Target, a nucleotidyltransferase from Thermococcus: MKEKELIKETVVEVCRELGIGLEDIILFGSRARGDFRKDSDWDILIVTGRELSWRERLHLSGEIRKRLAKRGMPIDVLIISREKLDKLKNDPGYVYSYALSEGIRV

Starting binder, a 122-residue nanobody (VHH): QVQLQESGGGSVQAGGSLTLSCAASGYTSSIIGDGWFRQAPGKENEGVAAIFPLLGTTTYADSVKGRFTISRDNAKDTVYLRMNSLKPEDTAIYYCASEQNILGGGGKYDYWGQGTQVTVSS

Co-folded model of the target and the binder:
Amino acid sequence: MKEKELIKETVVEVCRELGIGLEDIILFGSRARGDFRKDSDWDILIVTGRELSWRERLHLSGEIRKRLAKRGMPIDVLIISREKLDKLKNDPGYVYSYALSEGIRV
Amino acid sequence: QVQLQESGGGSVQAGGSLTLSCAASGYTSSIIGDGWFRQAPGKENEGVAAIFPLLGTTTYADSVKGRFTISRDNAKDTVYLRMNSLKPEDTAIYYCASEQNILGGGGKYDYWGQGTQVTVSS
Repeated sequence: MKEKELIKETVVEVCRELGIGLEDIILFGSRARGDFRKDSDWDILIVTGRELSWRERLHLSGEIRKRLAKRGMPIDVLIISREKLDKLKNDPGYVYSYALSEGIRV
Repeated sequence: QVQLQESGGGSVQAGGSLTLSCAASGYTSSIIGDGWFRQAPGKENEGVAAIFPLLGTTTYADSVKGRFTISRDNAKDTVYLRMNSLKPEDTAIYYCASEQNILGGGGKYDYWGQGTQVTVSS
């Protein structure tokens, strides 16, 4: 509960600082299912309003991971635009159908 | 740089089995996921199955659930697609793909194989 709030605050803050439109934050994986181990990473999917370049994704994910690591939260960040997510969400060759099927909005 | 090589394709009668292999070589890093895709004549490329080792999960297209199994041998850097109870509609070129980028790829696999033909006759 407190961890989800921290994730949301951090992602919202970094997106604002970088001028990136944030549309959604989805927690998935073991932390969303409840079958996690103590040392399990937090898996999040960040949905942006536009396609980000490789460098923009590196900067966004890196800053988020850095800030949450300082708070003791190891996090895995996946980033996708809303447009691409809509195209791929039902494609079993990509992780997004899985992330959406078990995910919790943060 | 990663190179992917598919093998194991061929011709089989309906109800038969094939196992596809996708061997990765070259300089590798953390693997986010590996997928199998297929393209039948006149159709778009479609995802068949994927394995996401760091997430501990696999995915399958509804049309292949219960018949196909994806697995990975980390020691050999090889992904397998075991295909049982094959049907004529499974006829396609099968491609393996791999995402080696920690950034999640942005909806894109980084590396693709050249494809291997699977033909299922009625």

The site spans a target loop (D91 to Y94), the helical stretch after it (V95 to Y98), a strand around L78 and nearby helices carrying R57, L58 and K84. The binder meets the loop with framework residues F37 and G47, CDR2 residues A50, F52 and T59, and CDR3 residue Y109. Binder L55 reaches target F28, D43 and Y98, while CDR3 glycines hydrogen-bond to target K84 and Y96.

Every structure and outcome here is computed, and none has been checked by experiment. Residues are numbered sequentially along each chain, not by an antibody scheme. Each mutant is built from, and compared with, the best design so far, called the reference.

Is a colleague right to think that T59E with K108Y weakens binding?

Result: Yes, predicted binding is far poorer, and the model cannot place the mutant reliably. Binder T59 had hydrogen-bonded to the backbone of target P92, while K108 only grazed target K84 and Y94. Glutamate probably cannot replace the threonine hydroxyl as a donor, though either change could be responsible.

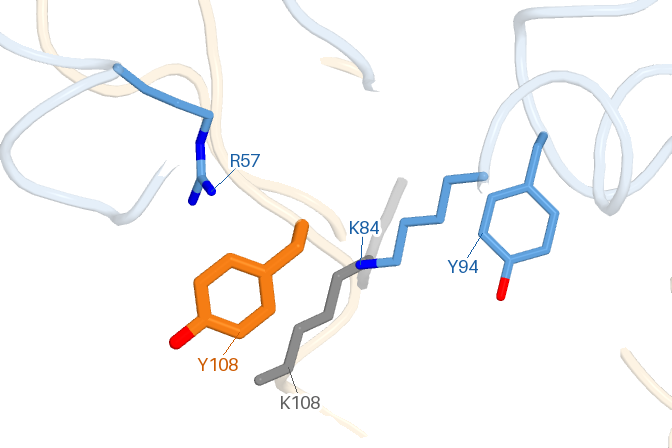
K108Y near target R57, K84 and Y94, with the mutant laid onto the earlier pose; close-ups show old side chains gray, new ones orange and target residues blue. The close-ups each come from a single predicted structure, whose polar contacts are dashed; the discussion ignores those that don't recur across predictions.

Is binding better after F52Y, G107V and K108R, or not?

Result: Not. It is predicted to be much worse, with no dependable pose. Binder F52 had rested on target Y94 and V95, and the backbone of G107 had bonded to target Y96. A branched valine might disturb that backbone, or the added hydroxyl might fit badly at 52.

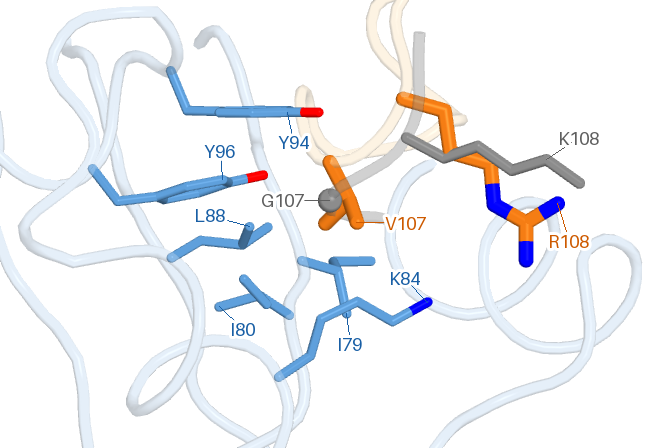
G107V and K108R beside target I79, I80, K84, L88, Y94 and Y96.

What happens when the binder carries G104D, G107D and Y109F?

Result: Modelled binding deteriorates sharply, and the placement becomes uncertain. Binder Y109 had packed on target G93 and Y94 and hydrogen-bonded to the G93 backbone, a bond phenylalanine cannot make. Replacing two glycines may also restrict CDR3.

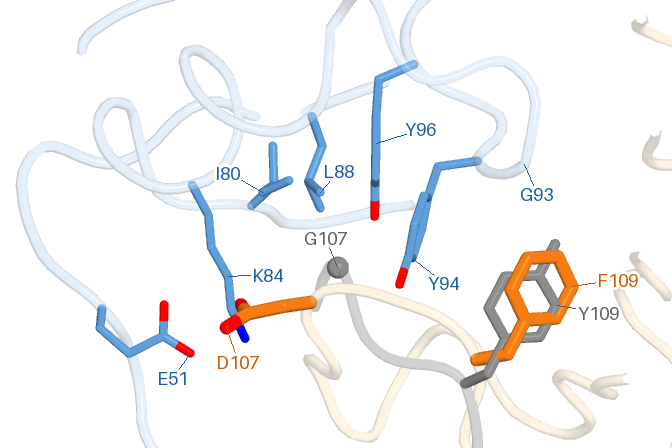
G107D and Y109F near target K84, G93, Y94 and Y96, with the mutant laid onto the earlier pose.

Were the binder to carry F52Y, L55P and L103I, how would it fare?

Result: Likely far worse than the reference, with no convincing complex predicted. All three positions had supplied packing: 52 on target Y94 and V95, 55 on target F28, D43 and Y98, and 103 on target L58. Proline could also reshape CDR2.

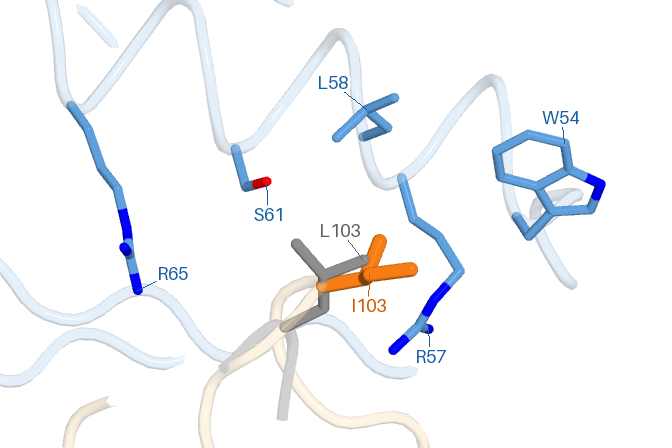
L103I beside target W54, R57, L58, S61 and R65.

Up, down or flat: binding after K108R and Y109F?

Result: Down steeply in the prediction, without a trustworthy pose. Both changes look conservative, but binder 108 had little contact to lose, whereas 109 gives up the hydroxyl that reached target G93. That makes the hydroxyl the likelier cause, although the bulkier arginine is not cleared.

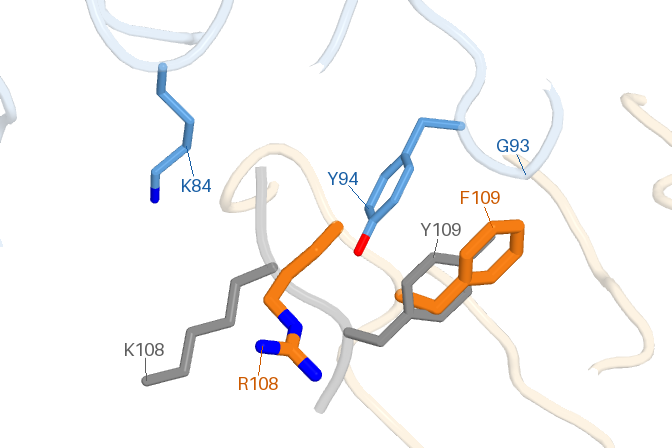
Y109F and K108R beside target K84, G93 and Y94.

Do A50G and T59I leave the binder better or worse off?

Result: Much worse, the model predicts, and it finds no firm placement. Glycine removes the methyl group that lay against target G93. Isoleucine keeps threonine's branching but cannot hydrogen-bond to target P92. Both changes plausibly loosen the hold on the same loop.

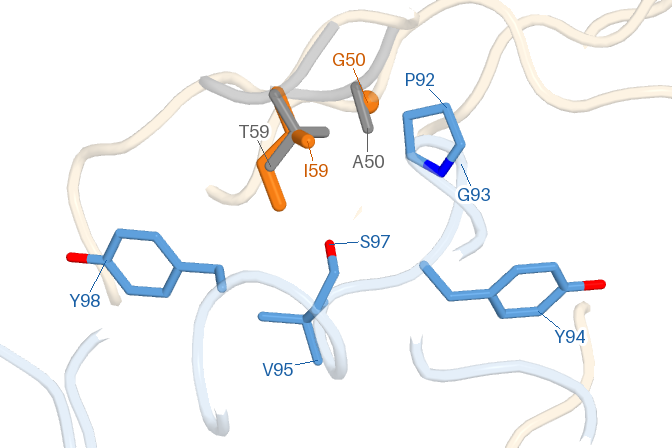
T59I and A50G beside target P92, G93, Y94, V95 and Y98.

A colleague expects I102L with K108E to bind more poorly. Is that so?

Result: No, it is predicted to bind more strongly, and it becomes the reference. Binder K108 had brushed target K84, a like charge; E108 packs against it and forms a salt bridge. Position 102 goes from no stable contact to a light touch on target R65. The charge reversal is the more persuasive explanation, though it is not tested alone.

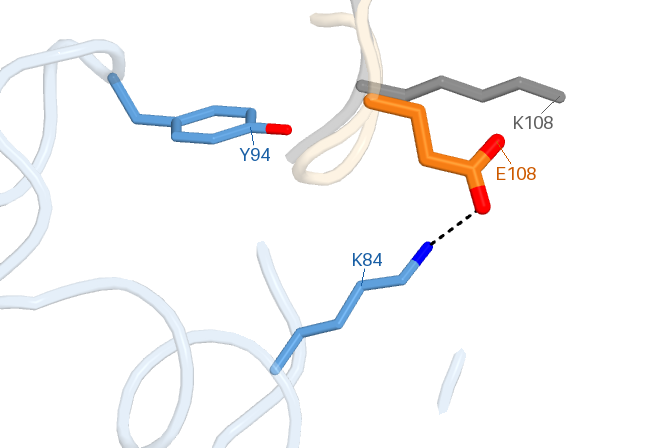
K108E beside target K84 and Y94.

Do F52V, G104Y and E108Q improve binding, or not?

Result: They do not; computed binding is far worse. Binder Y104 gains packing on target R57, L58 and S61, plus a backbone bond to R57. However, V52 keeps only target V95 and loses Y94, neutral Q108 loses the salt bridge, and binder L103 leaves target L58. The new contacts apparently do not repay these losses.

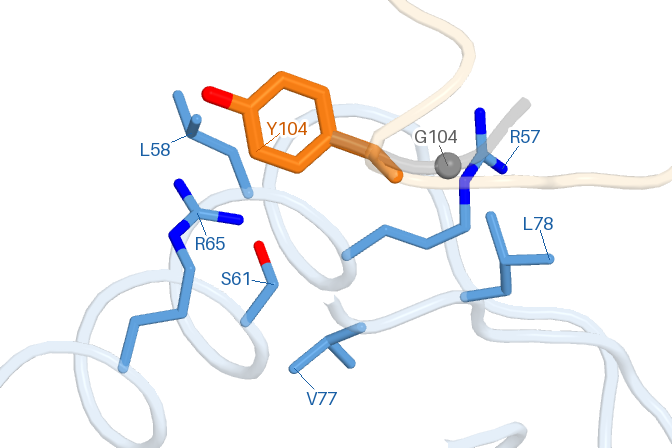
G104Y beside target R57, L58, S61, R65, V77 and L78.

What becomes of binding with G106M and G107D?

Result: It is predicted to deteriorate. Binder M106 packs on target V95, and its backbone bonds to target Y96 instead of K84. D107 forms salt bridges with target R57 and K84, but loses its own Y96 bond and sits near the acidic target E51. Repulsion or lost glycine flexibility may outweigh the gains.

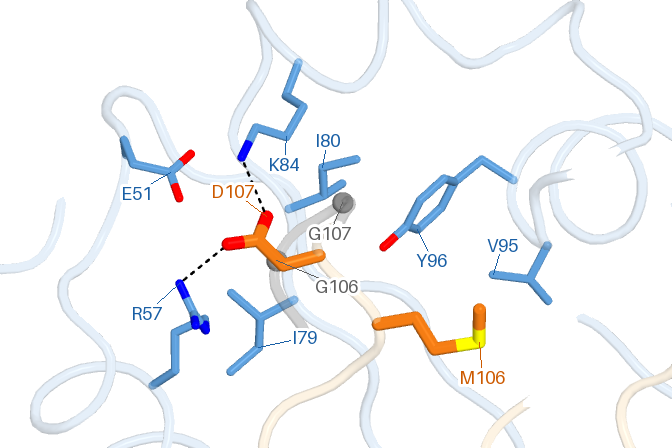
G107D and G106M beside target E51, R57, K84, V95 and Y96.

How would a binder with T57I, T59N and Y109W compare with the reference?

Result: Likely far worse, with no reliable pose computed. Binder T57 had packed on target Y98, while T59 and Y109 had bonded to the target loop's backbone. Asparagine and tryptophan can both donate hydrogen bonds, but perhaps not from the positions those hydroxyls occupied.

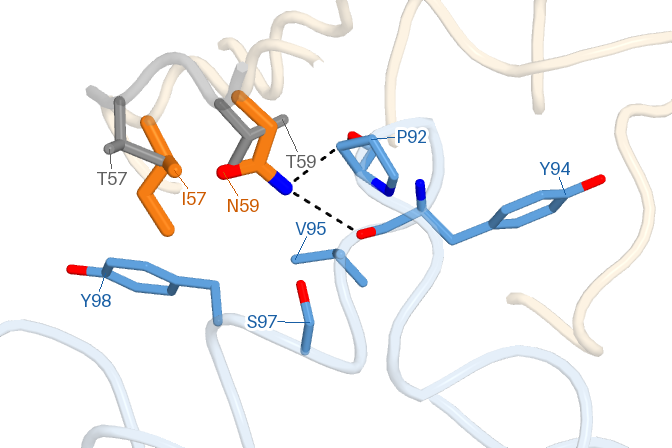
T59N and T57I beside target P92, Y94, V95, S97 and Y98.

Does binding go up, go down or stay flat after F52Y and E108K?

Result: Far down, by prediction, and the pose is unresolved. Restoring lysine removes the salt bridge to target K84. Yet the starting binder held a pose with K108, and no mutant containing F52Y has held one. This suggests the hydroxyl is unwelcome beside target Y94 and V95.

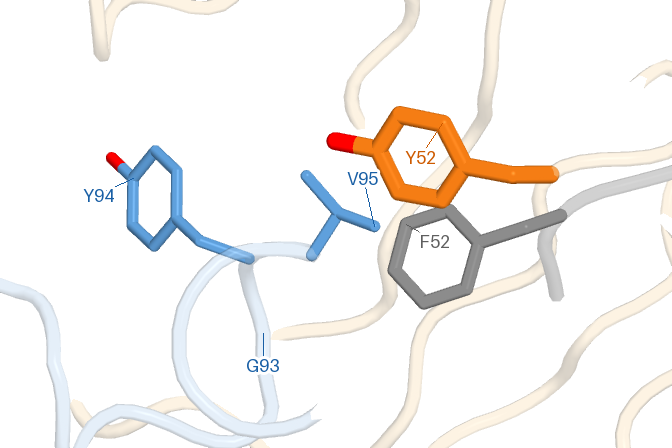
F52Y beside target G93, Y94 and V95.

Is the binder better or worse with L102W, G104K and Y109G?

Result: Predicted to be much worse, with no credible placement. Glycine at 109 removes both the ring and the hydroxyl that engaged target G93 and Y94. Binder 102 and 104 had only skimmed target R65 and R57, among other residues, and lysine at 104 might be repelled there.

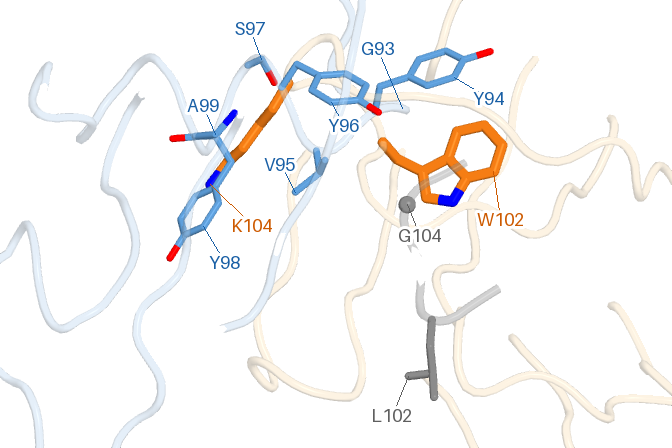
G104K and L102W with target G93 through A99, the mutant laid onto the earlier pose.

Is it true, as a colleague thinks, that I51M, L55F and Q100E weaken binding?

Result: No, predicted binding is stronger, and this mutant becomes the reference. Binder L55 had packed on target F28 and Y98; F55 packs on F28, D43, L78 and V95. Binder L54 gains contact with target D76, though G106 loses its bond to target K84. Positions 51 and 100 make no lasting contact before or after, so the larger ring filling a mostly hydrophobic patch is the likeliest cause.

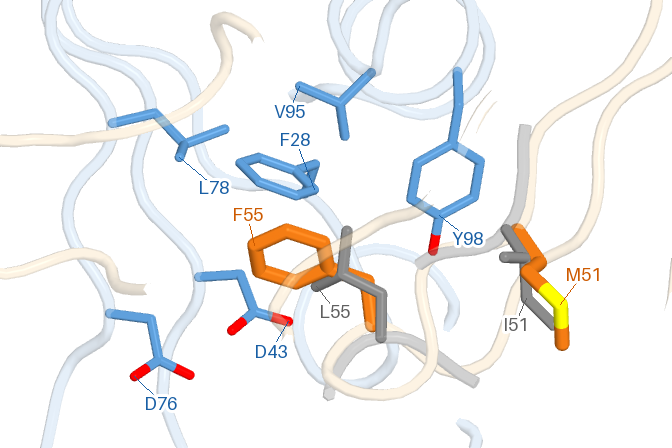
L55F and I51M with target F28, D43, D76, L78, V95 and Y98.

Is binding any better after F55K and L102I?

Result: No, it is modelled as far worse. Binder K55 forms salt bridges with target D43 and D76 but gives up packing on L78 and V95, and binder L54 loses D76. I102 merely grazes target W54. The new charge pairs probably cannot compensate for lost hydrophobic packing and the cost of stripping water from a lysine.

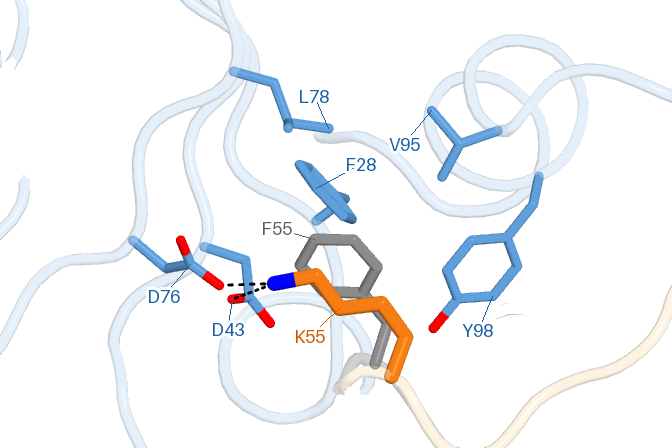
F55K beside target F28, D43, D76, L78, V95 and Y98.

What happens to binding with T57I, L103I and Y109S?

Result: It is predicted to fall a long way. Binder I57 still packs on target Y98, but position 103 exchanges a backbone bond to target S61 for a faint touch. S109 makes no stable contact: it has a hydroxyl, but presumably lacks the reach to get to target G93.

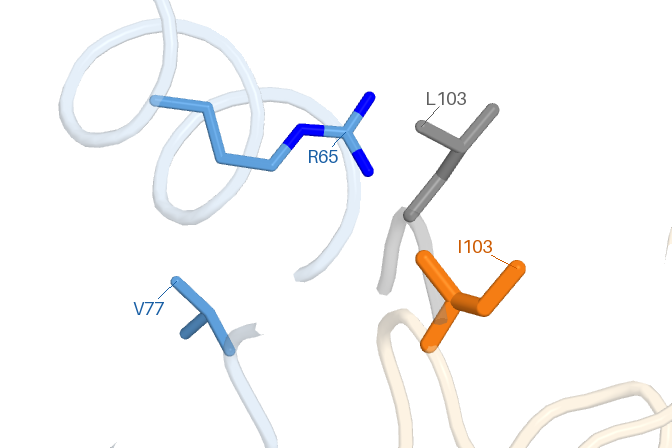
L103I near target R65 and V77, with the old binder laid onto the new pose.

Were the binder to carry G105L and Y109D, how would it do?

Result: Likely far worse, and the modelled pose shifts. Binder G105 had made a backbone-to-backbone bond with target I79; L105 instead packs on target R57. D109 loses hold of the target loop, and binder L54 and E108 lose packing on target D76 and K84. Either change could drive the movement.

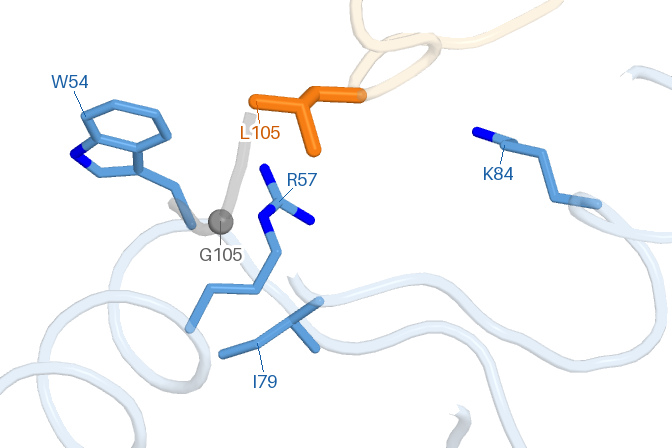
G105L near target W54, R57, I79 and K84, with the old binder laid onto the new pose.

Up, down or flat: binding with F52G and L103F?

Result: Well down in the prediction, with a shifted pose. Binder F103 packs on target W54, R57 and L58 in place of the backbone bond to S61, but G52 scarcely reaches target V95. Binder A50 and A61 gain contacts on the target loop, while G47, F55 and E108 each lose some. The binder may be tilting into the space the ring vacated.

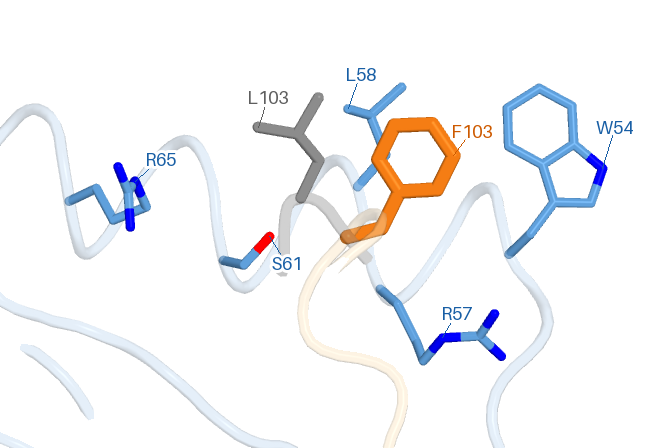
L103F beside target W54, R57, L58, S61 and R65.

Do G105N and G106D leave binding better or worse?

Result: Better, as predicted by the model, and the mutant becomes the reference. Binder N105 keeps the backbone bond to target I79. Position 106, previously in only glancing contact, now packs on target R57 and bonds through its backbone to target Y96. Binder E108 also gains a backbone bond to Y96, while L103 loses its bond to target S61. Aspartate may suit the nearby arginine, although no salt bridge appears and neither change is isolated.

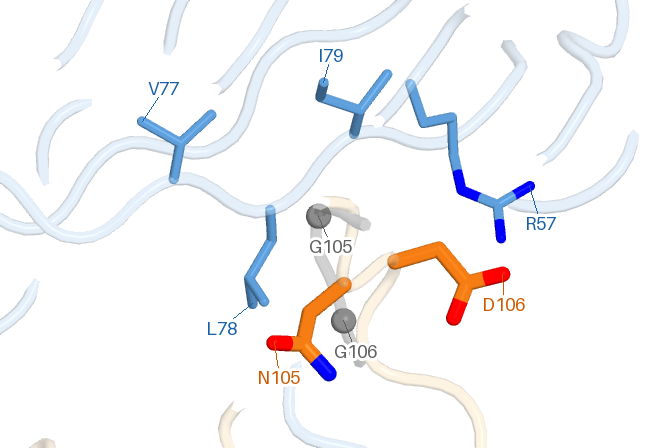
G106D and G105N beside target R57, V77, L78 and I79.

The best design overall carries I51M, L55F, Q100E, I102L, G105N, G106D and K108E. It has a confidently modelled interface and is predicted to bind far better than the start.

Final binder: QVQLQESGGGSVQAGGSLTLSCAASGYTSSIIGDGWFRQAPGKENEGVAAMFPLFGTTTYADSVKGRFTISRDNAKDTVYLRMNSLKPEDTAIYYCASEENLLGNDGEYDYWGQGTQVTVSS

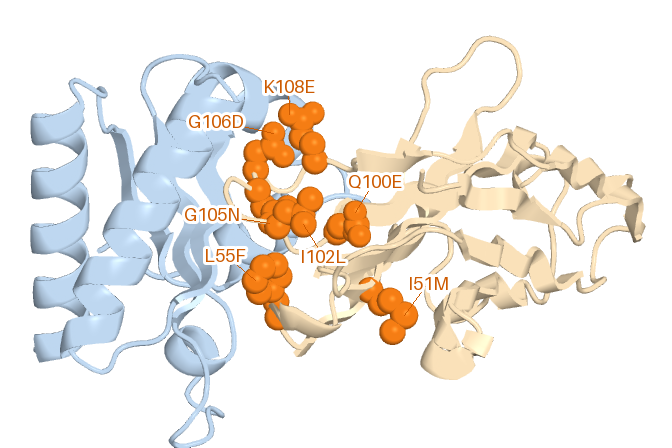
The whole final complex, with the target pale blue, the binder pale orange and side chains that differ from the start as orange spheres.

What does this target want? Since changes always came in groups, the preferences are inferences. The predictions favor a close hold on the target loop from D91 to Y94: tyrosine at binder 109, threonine at 59 and phenylalanine at 52, supported by F37, G47 and A50. Every mutant altering 52, 59 or 109 fares far worse in the model, even with similar side chains.

At binder 55, the predictions favor an aromatic ring against target F28, L78, V95 and Y98. In CDR3, they favor glutamate at 108 opposite target K84, leucine at 103 against L58 and R65, and glycines at 104 and 107, whose backbones bond to the target. N105 and D106 work as a pair, keeping the backbone link to target I79 while adding contact with R57 and Y96.

The predictions argue against lysine at 55, a positive charge at 108, and bulky hydrophobic residues in the stretch from 104 to 107. They also warn against giving up established packing or backbone bonds just to gain a salt bridge.